# Engineering an antibody Fv against cell division protein ZapA

The target was ZapA, with the sequence: MNQASEPVSVTILDRKYQFACTPEERKNLIEAARDLDERMKEIRESGHLMSLERIALQAALNLTDQVLKMQRRAADREERIDSRIRLLTEQLDNALKE

The starting Fv was: VH: QVQLQESGPGLVKPSETLSLTCTVSGGSSDPNKYSLGWIRQPPGKGLEWIGSILYIGYTQYNPSLKSRVTISVDTSKNQFSLKMNSMTAADTAVYYCARLDLPNTKFVLLTQPVDFEYWGQGTLVTVSS VL: QSALTQPPSVSGAPGQRVAISCTGSSAIFGGGYDVHWYQQLPRTAPKLLIYGNSNRASGVPDRFSGSQSGTSASLVITGLQPEDEADYFCQSYDDDLSGEVFGTGTKVTVL

The site centred on a ZapA strand carrying Y17, Q18 and F19, flanked by loop residues P7 and A20 and helical residues E25 and L29. Numbering runs sequentially along each chain rather than following an antibody scheme. All structures and effects here were computed, and none was measured.

CDR-H3 supplied most of the starting interface. VH V108 and L110 formed main-chain hydrogen bonds with ZapA A20 and Q18, while VH L109 lay against ZapA Y17 and F19. At the helix, VH F107 touched ZapA L29, and VH K106 formed a salt bridge with ZapA E25.

## Mutant 1: VH I to S at position 56, F to R at 107, L to P at 110

Once these swaps were made, the Fv was predicted to bind far more loosely than the starting design, which remained the current lead. No reliable complex emerged. VH I56 had only grazed ZapA A4, but VH L110 had contacted ZapA P7 and Q18 through A20. Proline lacks an amide hydrogen and may have broken the backbone pairing, while arginine brought charge to a hydrophobic contact.

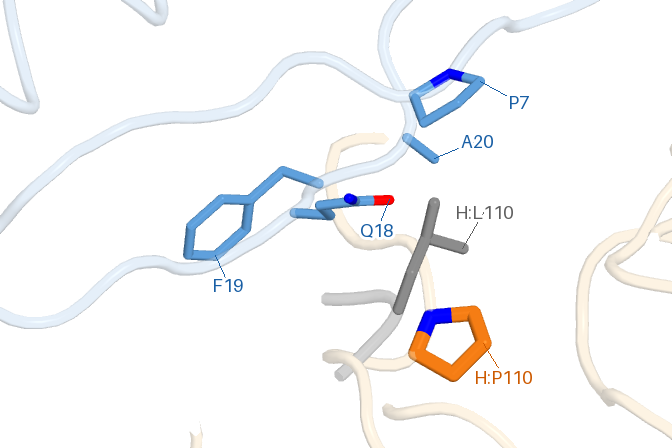
VH L to P at position 110 beside ZapA P7 and Q18 through A20, with the old side chain gray, the new one orange and the target blue. Dashes in these pictures mark polar contacts in a single prediction; a bond that most other predictions lack is treated as absent in the text.

## Mutant 2: VH F to L at position 107, L to T at 110

With both swaps in place, predicted binding was far worse than the current lead's, and the pose was uncertain. Leucine may have fitted ZapA L29 less well than the ring had, and small, polar threonine offered less hydrophobic surface to ZapA F19 and A20.

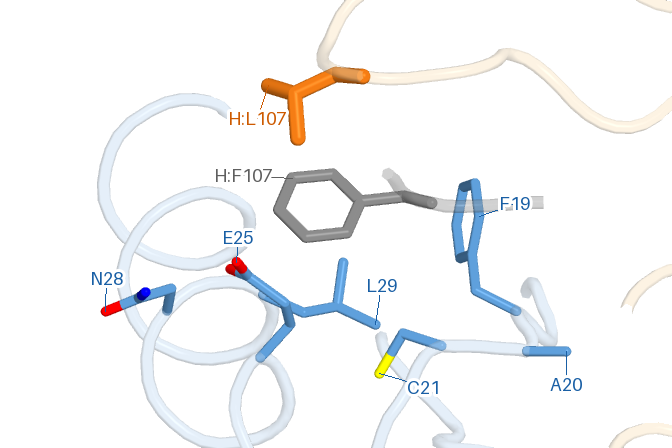
VH F to L at position 107, overlaid on the earlier pose near ZapA E25, N28 and L29.

## Mutant 3: VH Y to F at position 55, T to H at 111; VL D to F at 95

This combination was favorable for predicted binding and became the current lead. VH Y55 had made no stable contact, whereas F55 settled against ZapA A20 and C21, perhaps because a ring without a hydroxyl suited that nonpolar patch. VH H111, like the threonine, touched and hydrogen-bonded to ZapA Q18. VL position 95 had no lasting contact before or after. No single swap could be credited.

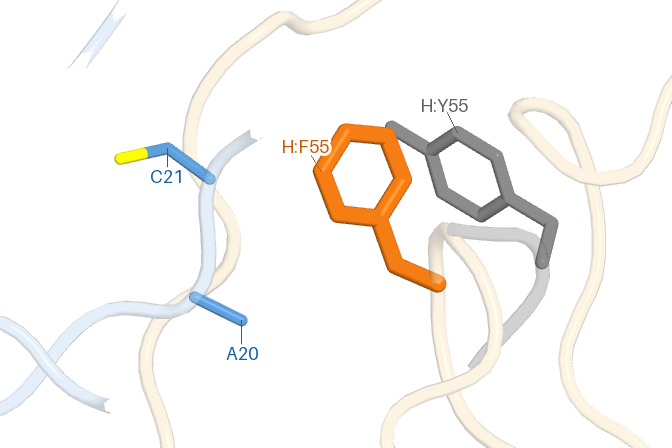
VH Y to F at position 55 beside ZapA A20 and C21.

## Mutant 4: VH Y to F at position 58

With this swap, the Fv ranked about level with the current lead in predicted binding, and the change was not kept. Tyrosine had rested on ZapA P7, and phenylalanine also reached ZapA S5, E6 and A20. The hydroxyl seemed dispensable, but broader contact brought no evident gain.

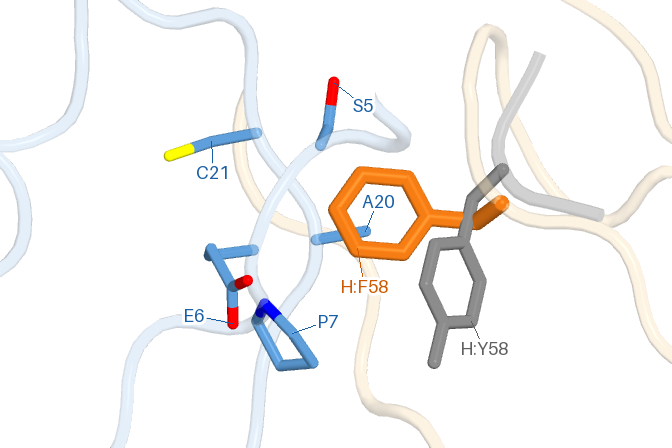
VH Y to F at position 58 beside ZapA S5, E6, P7 and A20.

## Mutant 5: VH Y to S at position 58, F to W at 107, V to L at 108

Expected binding for this mutant was far weaker than the current lead's, and it could not be placed reliably. Serine removed the ring that had covered ZapA P7, and tryptophan may have crowded ZapA L29. VH V108 had bonded through its backbone, leaving the role of its side chain unclear.

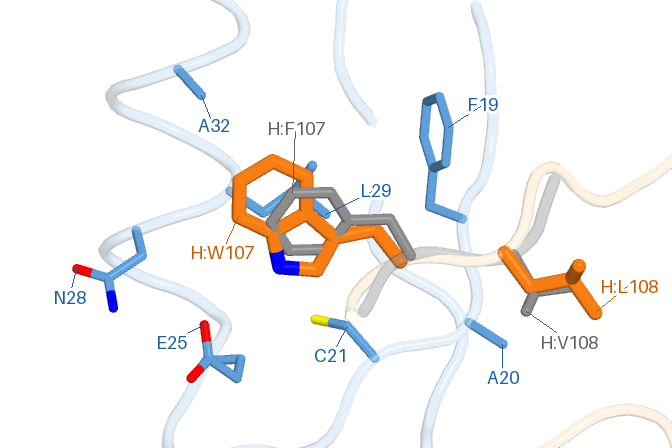
VH F to W at position 107 and V to L at 108 near ZapA F19, A20 and L29.

## Mutant 6: VH F to W at position 55, V to E at 108, L to S at 110

With these swaps applied, modelled binding was greatly reduced, and no convincing pose remained. Serine presumably could not replace leucine against ZapA F19 and A20. Glutamate also put charge beside the paired backbones, and tryptophan may have been too large for the patch at ZapA A20 and C21.

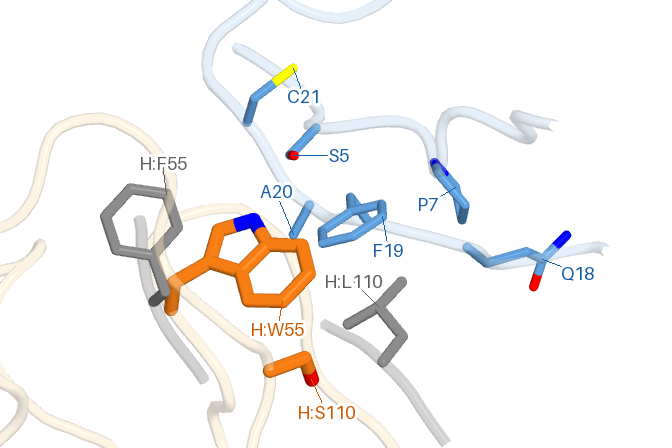
VH F to W at position 55 and L to S at 110, overlaid on the earlier pose near ZapA Q18 through C21.

## Mutant 7: VH Y to F at position 58, E to D at 117

Once this pair was introduced, the Fv was predicted to bind more tightly, and it became the current lead. VH F58 kept the contact with ZapA P7 and added A4. Neither acid at VH position 117 touched the target consistently. Since the ring swap alone had been neutral, the shorter acid probably contributed, alone or in combination, though the contacts did not show how.

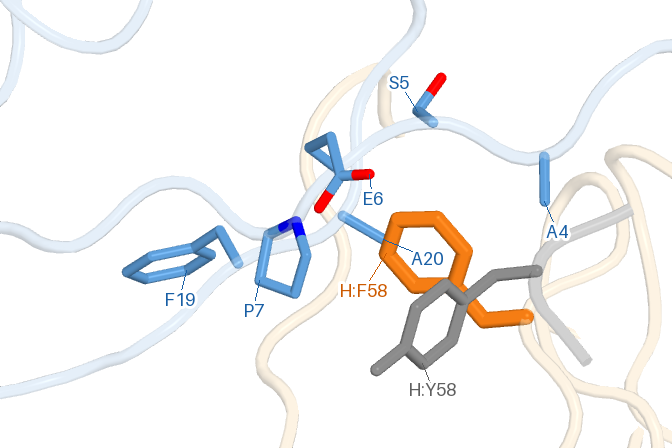
VH Y to F at position 58 beside ZapA A4 through P7.

## Mutant 8: VH I to N at position 53, F to Y at 58, F to L at 107

With these swaps in place, computed binding was far worse, with no dependable pose. VH I53 had merely brushed ZapA M1, so asparagine may instead have disturbed CDR-H2 itself. Tyrosine at VH position 58 had been tolerated earlier. Losing the ring against ZapA L29 was again a possible cause, as in mutant 2.

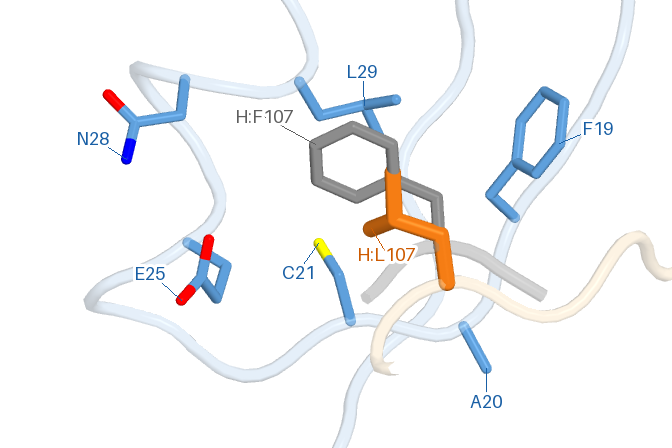
VH F to L at position 107 near ZapA E25, N28 and L29.

## Mutant 9: VH H to T at position 111

Restoring threonine was favorable for predicted binding, and this mutant became the current lead. Histidine had hydrogen-bonded to ZapA Q18, whereas threonine nestled against ZapA Y17 and Q18, and the Fv shifted. VH T59 gained a main-chain hydrogen bond with ZapA S5, VH Y61 met ZapA A4, and VL Y93 hydrogen-bonded to ZapA Q18. In exchange, VH I56 left ZapA T22 and VH L110 left ZapA P7.

The smaller side chain plausibly allowed a better overall seating. This also suggested that mutant 3 had owed its gain to its other swaps.

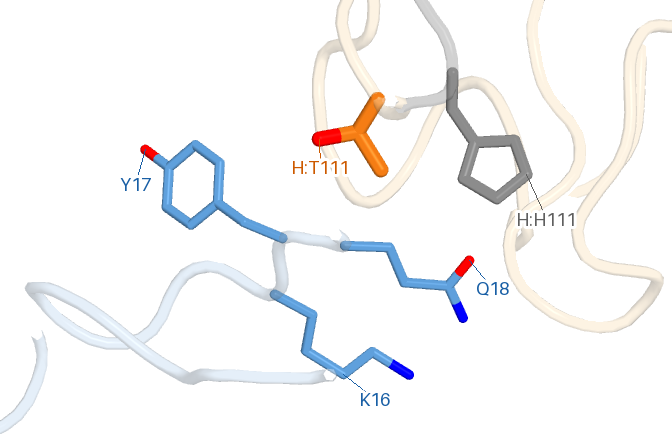
VH H to T at position 111 beside ZapA K16, Y17 and Q18.

## Mutant 10: VH F to Y at position 107, T to D at 111, D to P at 115

With these swaps, the Fv ranked far below the current lead in predicted binding and lacked a credible pose. Tyrosine added a hydroxyl near ZapA L29, and aspartate put charge where threonine had met ZapA Y17 and Q18, both potentially costly to bury. VH D115 had made no stable contact, but proline could have reshaped CDR-H3.

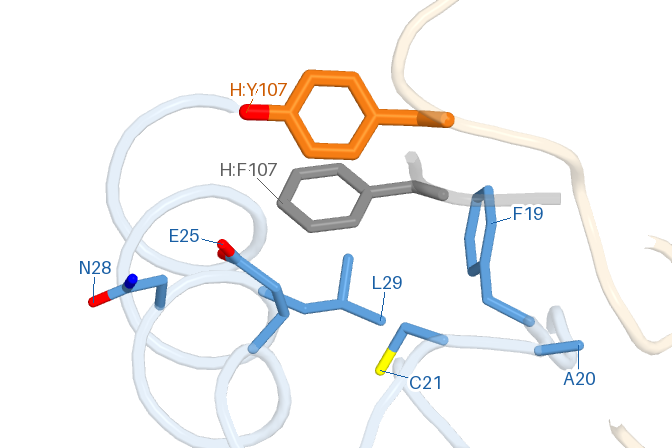
VH F to Y at position 107, overlaid on the earlier pose near ZapA C21, E25 and L29.

## Mutant 11: VL G to Y at position 31

For this mutant, binding was expected to be far weaker than the current lead's. The glycine had scarcely touched ZapA R15, yet replacing it left no reliable complex. Lost contact could hardly explain this. CDR-L1 may have needed glycine's backbone freedom or lacked room for a ring.

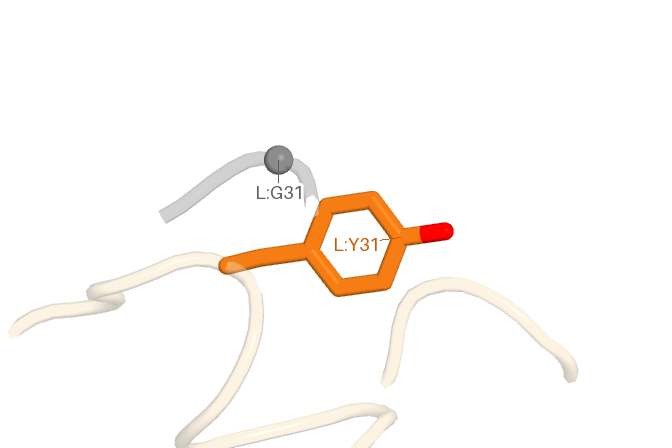
VL G to Y at position 31, with no ZapA residue near enough to draw.

## Mutant 12: VH D to P at position 115

With this swap applied, predicted binding was sharply reduced. Neither residue contacted ZapA steadily, yet VH T59, VH Y61 and VL Y93 lost the interactions gained in mutant 9. Proline probably acted indirectly, altering CDR-H3 and hence the seating of the Fv. It might therefore have been enough to account for the decline in mutant 10.

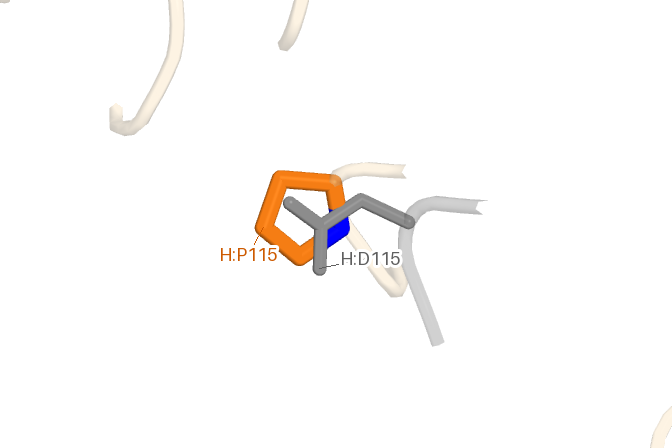
VH D to P at position 115, with no ZapA residue near enough to draw.

## Mutant 13: VH F to Y at position 58, T to L at 59, F to Y at 107

Once these swaps were made, the modelled Fv bound far more loosely. VH F58 had spanned ZapA S5, E6, P7 and A20, but tyrosine retained only P7. VH L59 lost threonine's hydrogen bonds to ZapA S5. VH Y107 kept ZapA L29 and added C21, while the neighboring salt bridge to ZapA E25 disappeared. The loosening of CDR-H2 likely outweighed the new contacts.

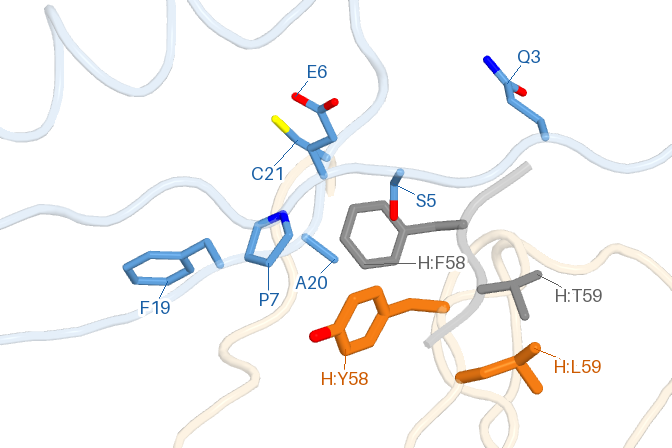
VH F to Y at position 58 and T to L at 59 near ZapA S5, E6 and P7.

## Mutant 14: VH Y to F at position 61; VL Y to I at 93, F to R at 95

With this set in place, predicted binding was far worse. VH Y61 had lain against ZapA N2 and A4, and VL Y93 had hydrogen-bonded to ZapA Q18. VL F95, initially without a steady partner, covered ZapA K16 through Q18 in the current lead. All three replacements disengaged as the pose moved, and new bonds from VH F55 and I56 to ZapA S5 apparently did not compensate.

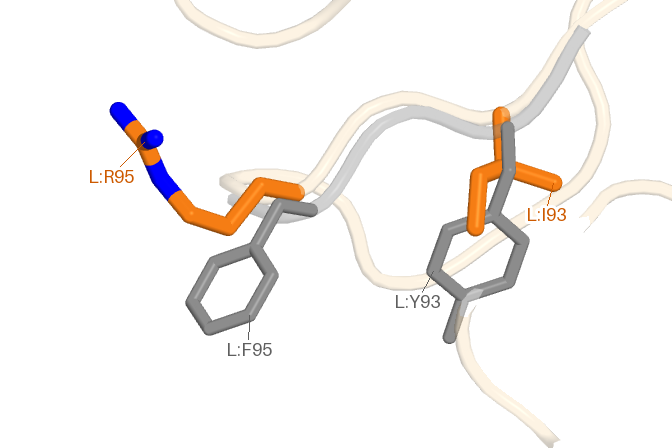
VL F to R at position 95 and Y to I at 93, with the old Fv overlaid on the new pose and no ZapA residue near enough to draw.

## Mutant 15: VH F to S at position 55, F to N at 58

This pair was strongly unfavorable for predicted binding and gave no trustworthy pose. The two rings had together covered ZapA S5 through P7, A20 and C21. Small polar side chains presumably could not supply that broad nonpolar surface.

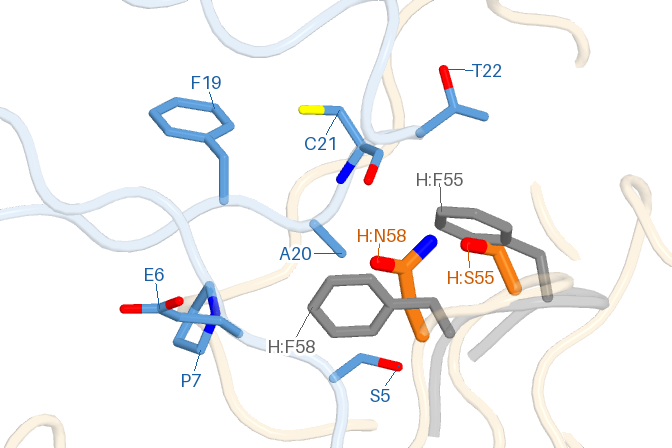
VH F to S at position 55 and F to N at 58, overlaid on the earlier pose near ZapA P7, A20 and C21.

## Mutant 16: VH V to L at position 108; VL F to E at 95

With these swaps, predicted binding ranked far below the current lead's. VH L108 preserved the main-chain bond with ZapA A20, but VL E95 lost the ring's contacts with ZapA K16 through Q18. The pose shifted, and the gains of mutant 9 vanished. The missing ring seemed the likelier cause, although it was not tested alone.

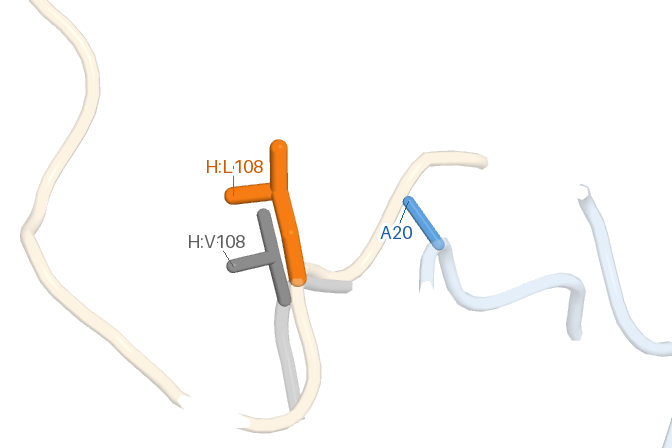
VH V to L at position 108 beside ZapA A20.

## Mutant 17: VH G to R at position 57, F to V at 58; VL F to G at 95

Expected binding for this mutant was far weaker than the current lead's. VH G57 had hydrogen-bonded to ZapA S5, whereas arginine leaned on ZapA A4 in an altered pose. VH V58 and VL G95 held no stable contacts, suggesting that both were too small to replace the rings.

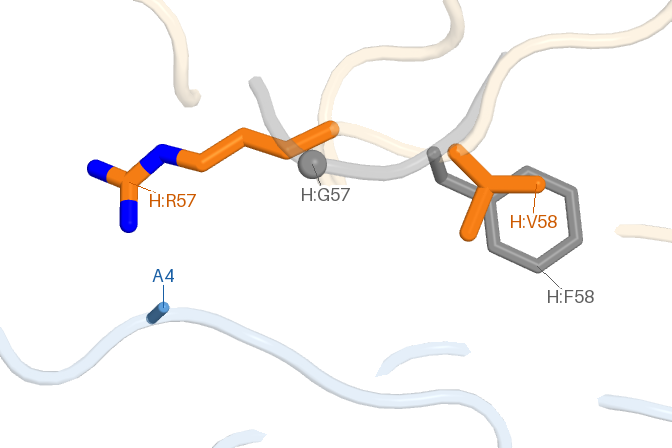
VH G to R at position 57 and F to V at 58 near ZapA A4, with the old Fv overlaid on the new pose.

## Mutant 18: VH V to M at position 108, L to H at 109; VL F to H at 95

With these swaps applied, computed binding fell steeply, and the complex was poorly defined. VH L109 and VL F95 had both contacted ZapA Y17, which probably suited hydrophobic partners better than histidine. Methionine may also have supported the backbone pairing with ZapA A20 less well than strand-favoring valine.

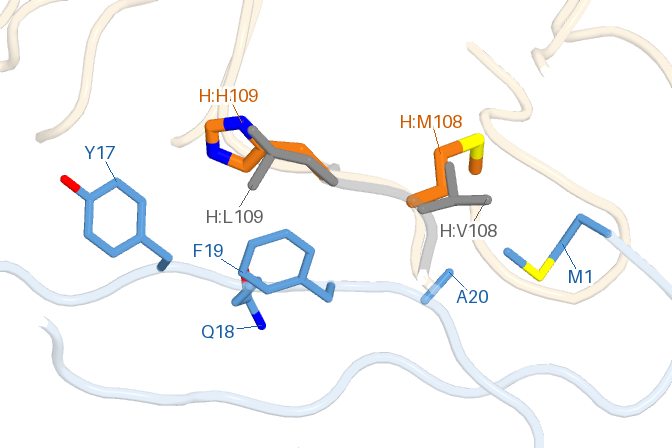
VH V to M at position 108 and L to H at 109 near ZapA Y17 through A20.

## The final design

The best design was mutant 9: VH: QVQLQESGPGLVKPSETLSLTCTVSGGSSDPNKYSLGWIRQPPGKGLEWIGSILFIGFTQYNPSLKSRVTISVDTSKNQFSLKMNSMTAADTAVYYCARLDLPNTKFVLLTQPVDFDYWGQGTLVTVSS VL: QSALTQPPSVSGAPGQRVAISCTGSSAIFGGGYDVHWYQQLPRTAPKLLIYGNSNRASGVPDRFSGSQSGTSASLVITGLQPEDEADYFCQSYDFDLSGEVFGTGTKVTVL

It carried VH Y to F at positions 55 and 58, VH E to D at position 117, and VL D to F at position 95. Its predicted binding was far better than the starting Fv's, with moderate confidence in the modelled interface.

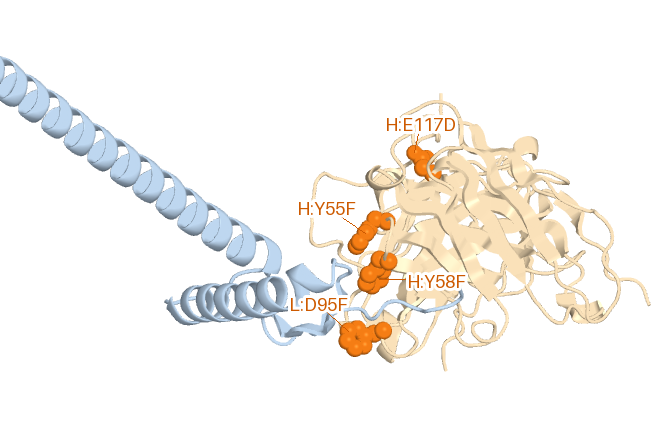
The final complex, with ZapA pale blue, the Fv pale orange and side chains that differ from the start as orange spheres.

## What ZapA wanted from a binder

The predictions favored a CDR-H3 that paired its backbone with ZapA Q18 and A20, using hydrophobic VH V108, L109 and L110 followed by a compact T111. At the helix, they favored keeping VH F107 against ZapA L29, although it was never swapped alone. The positive VH K106 opposite ZapA E25 was never varied.

Around this core, they favored nonpolar rings at VH positions 55 and 58, a backbone bond from VH T59 to ZapA S5, VH Y61 against ZapA A4, and aromatic VL Y93 and F95 beside ZapA Q18. They disfavored combinations that put small, polar or charged residues at the hydrophobic positions. The clearest single changes to avoid were proline at VH position 115 and tyrosine at VL position 31, where residues with little or no target contact appeared to support the shape of the binding loops.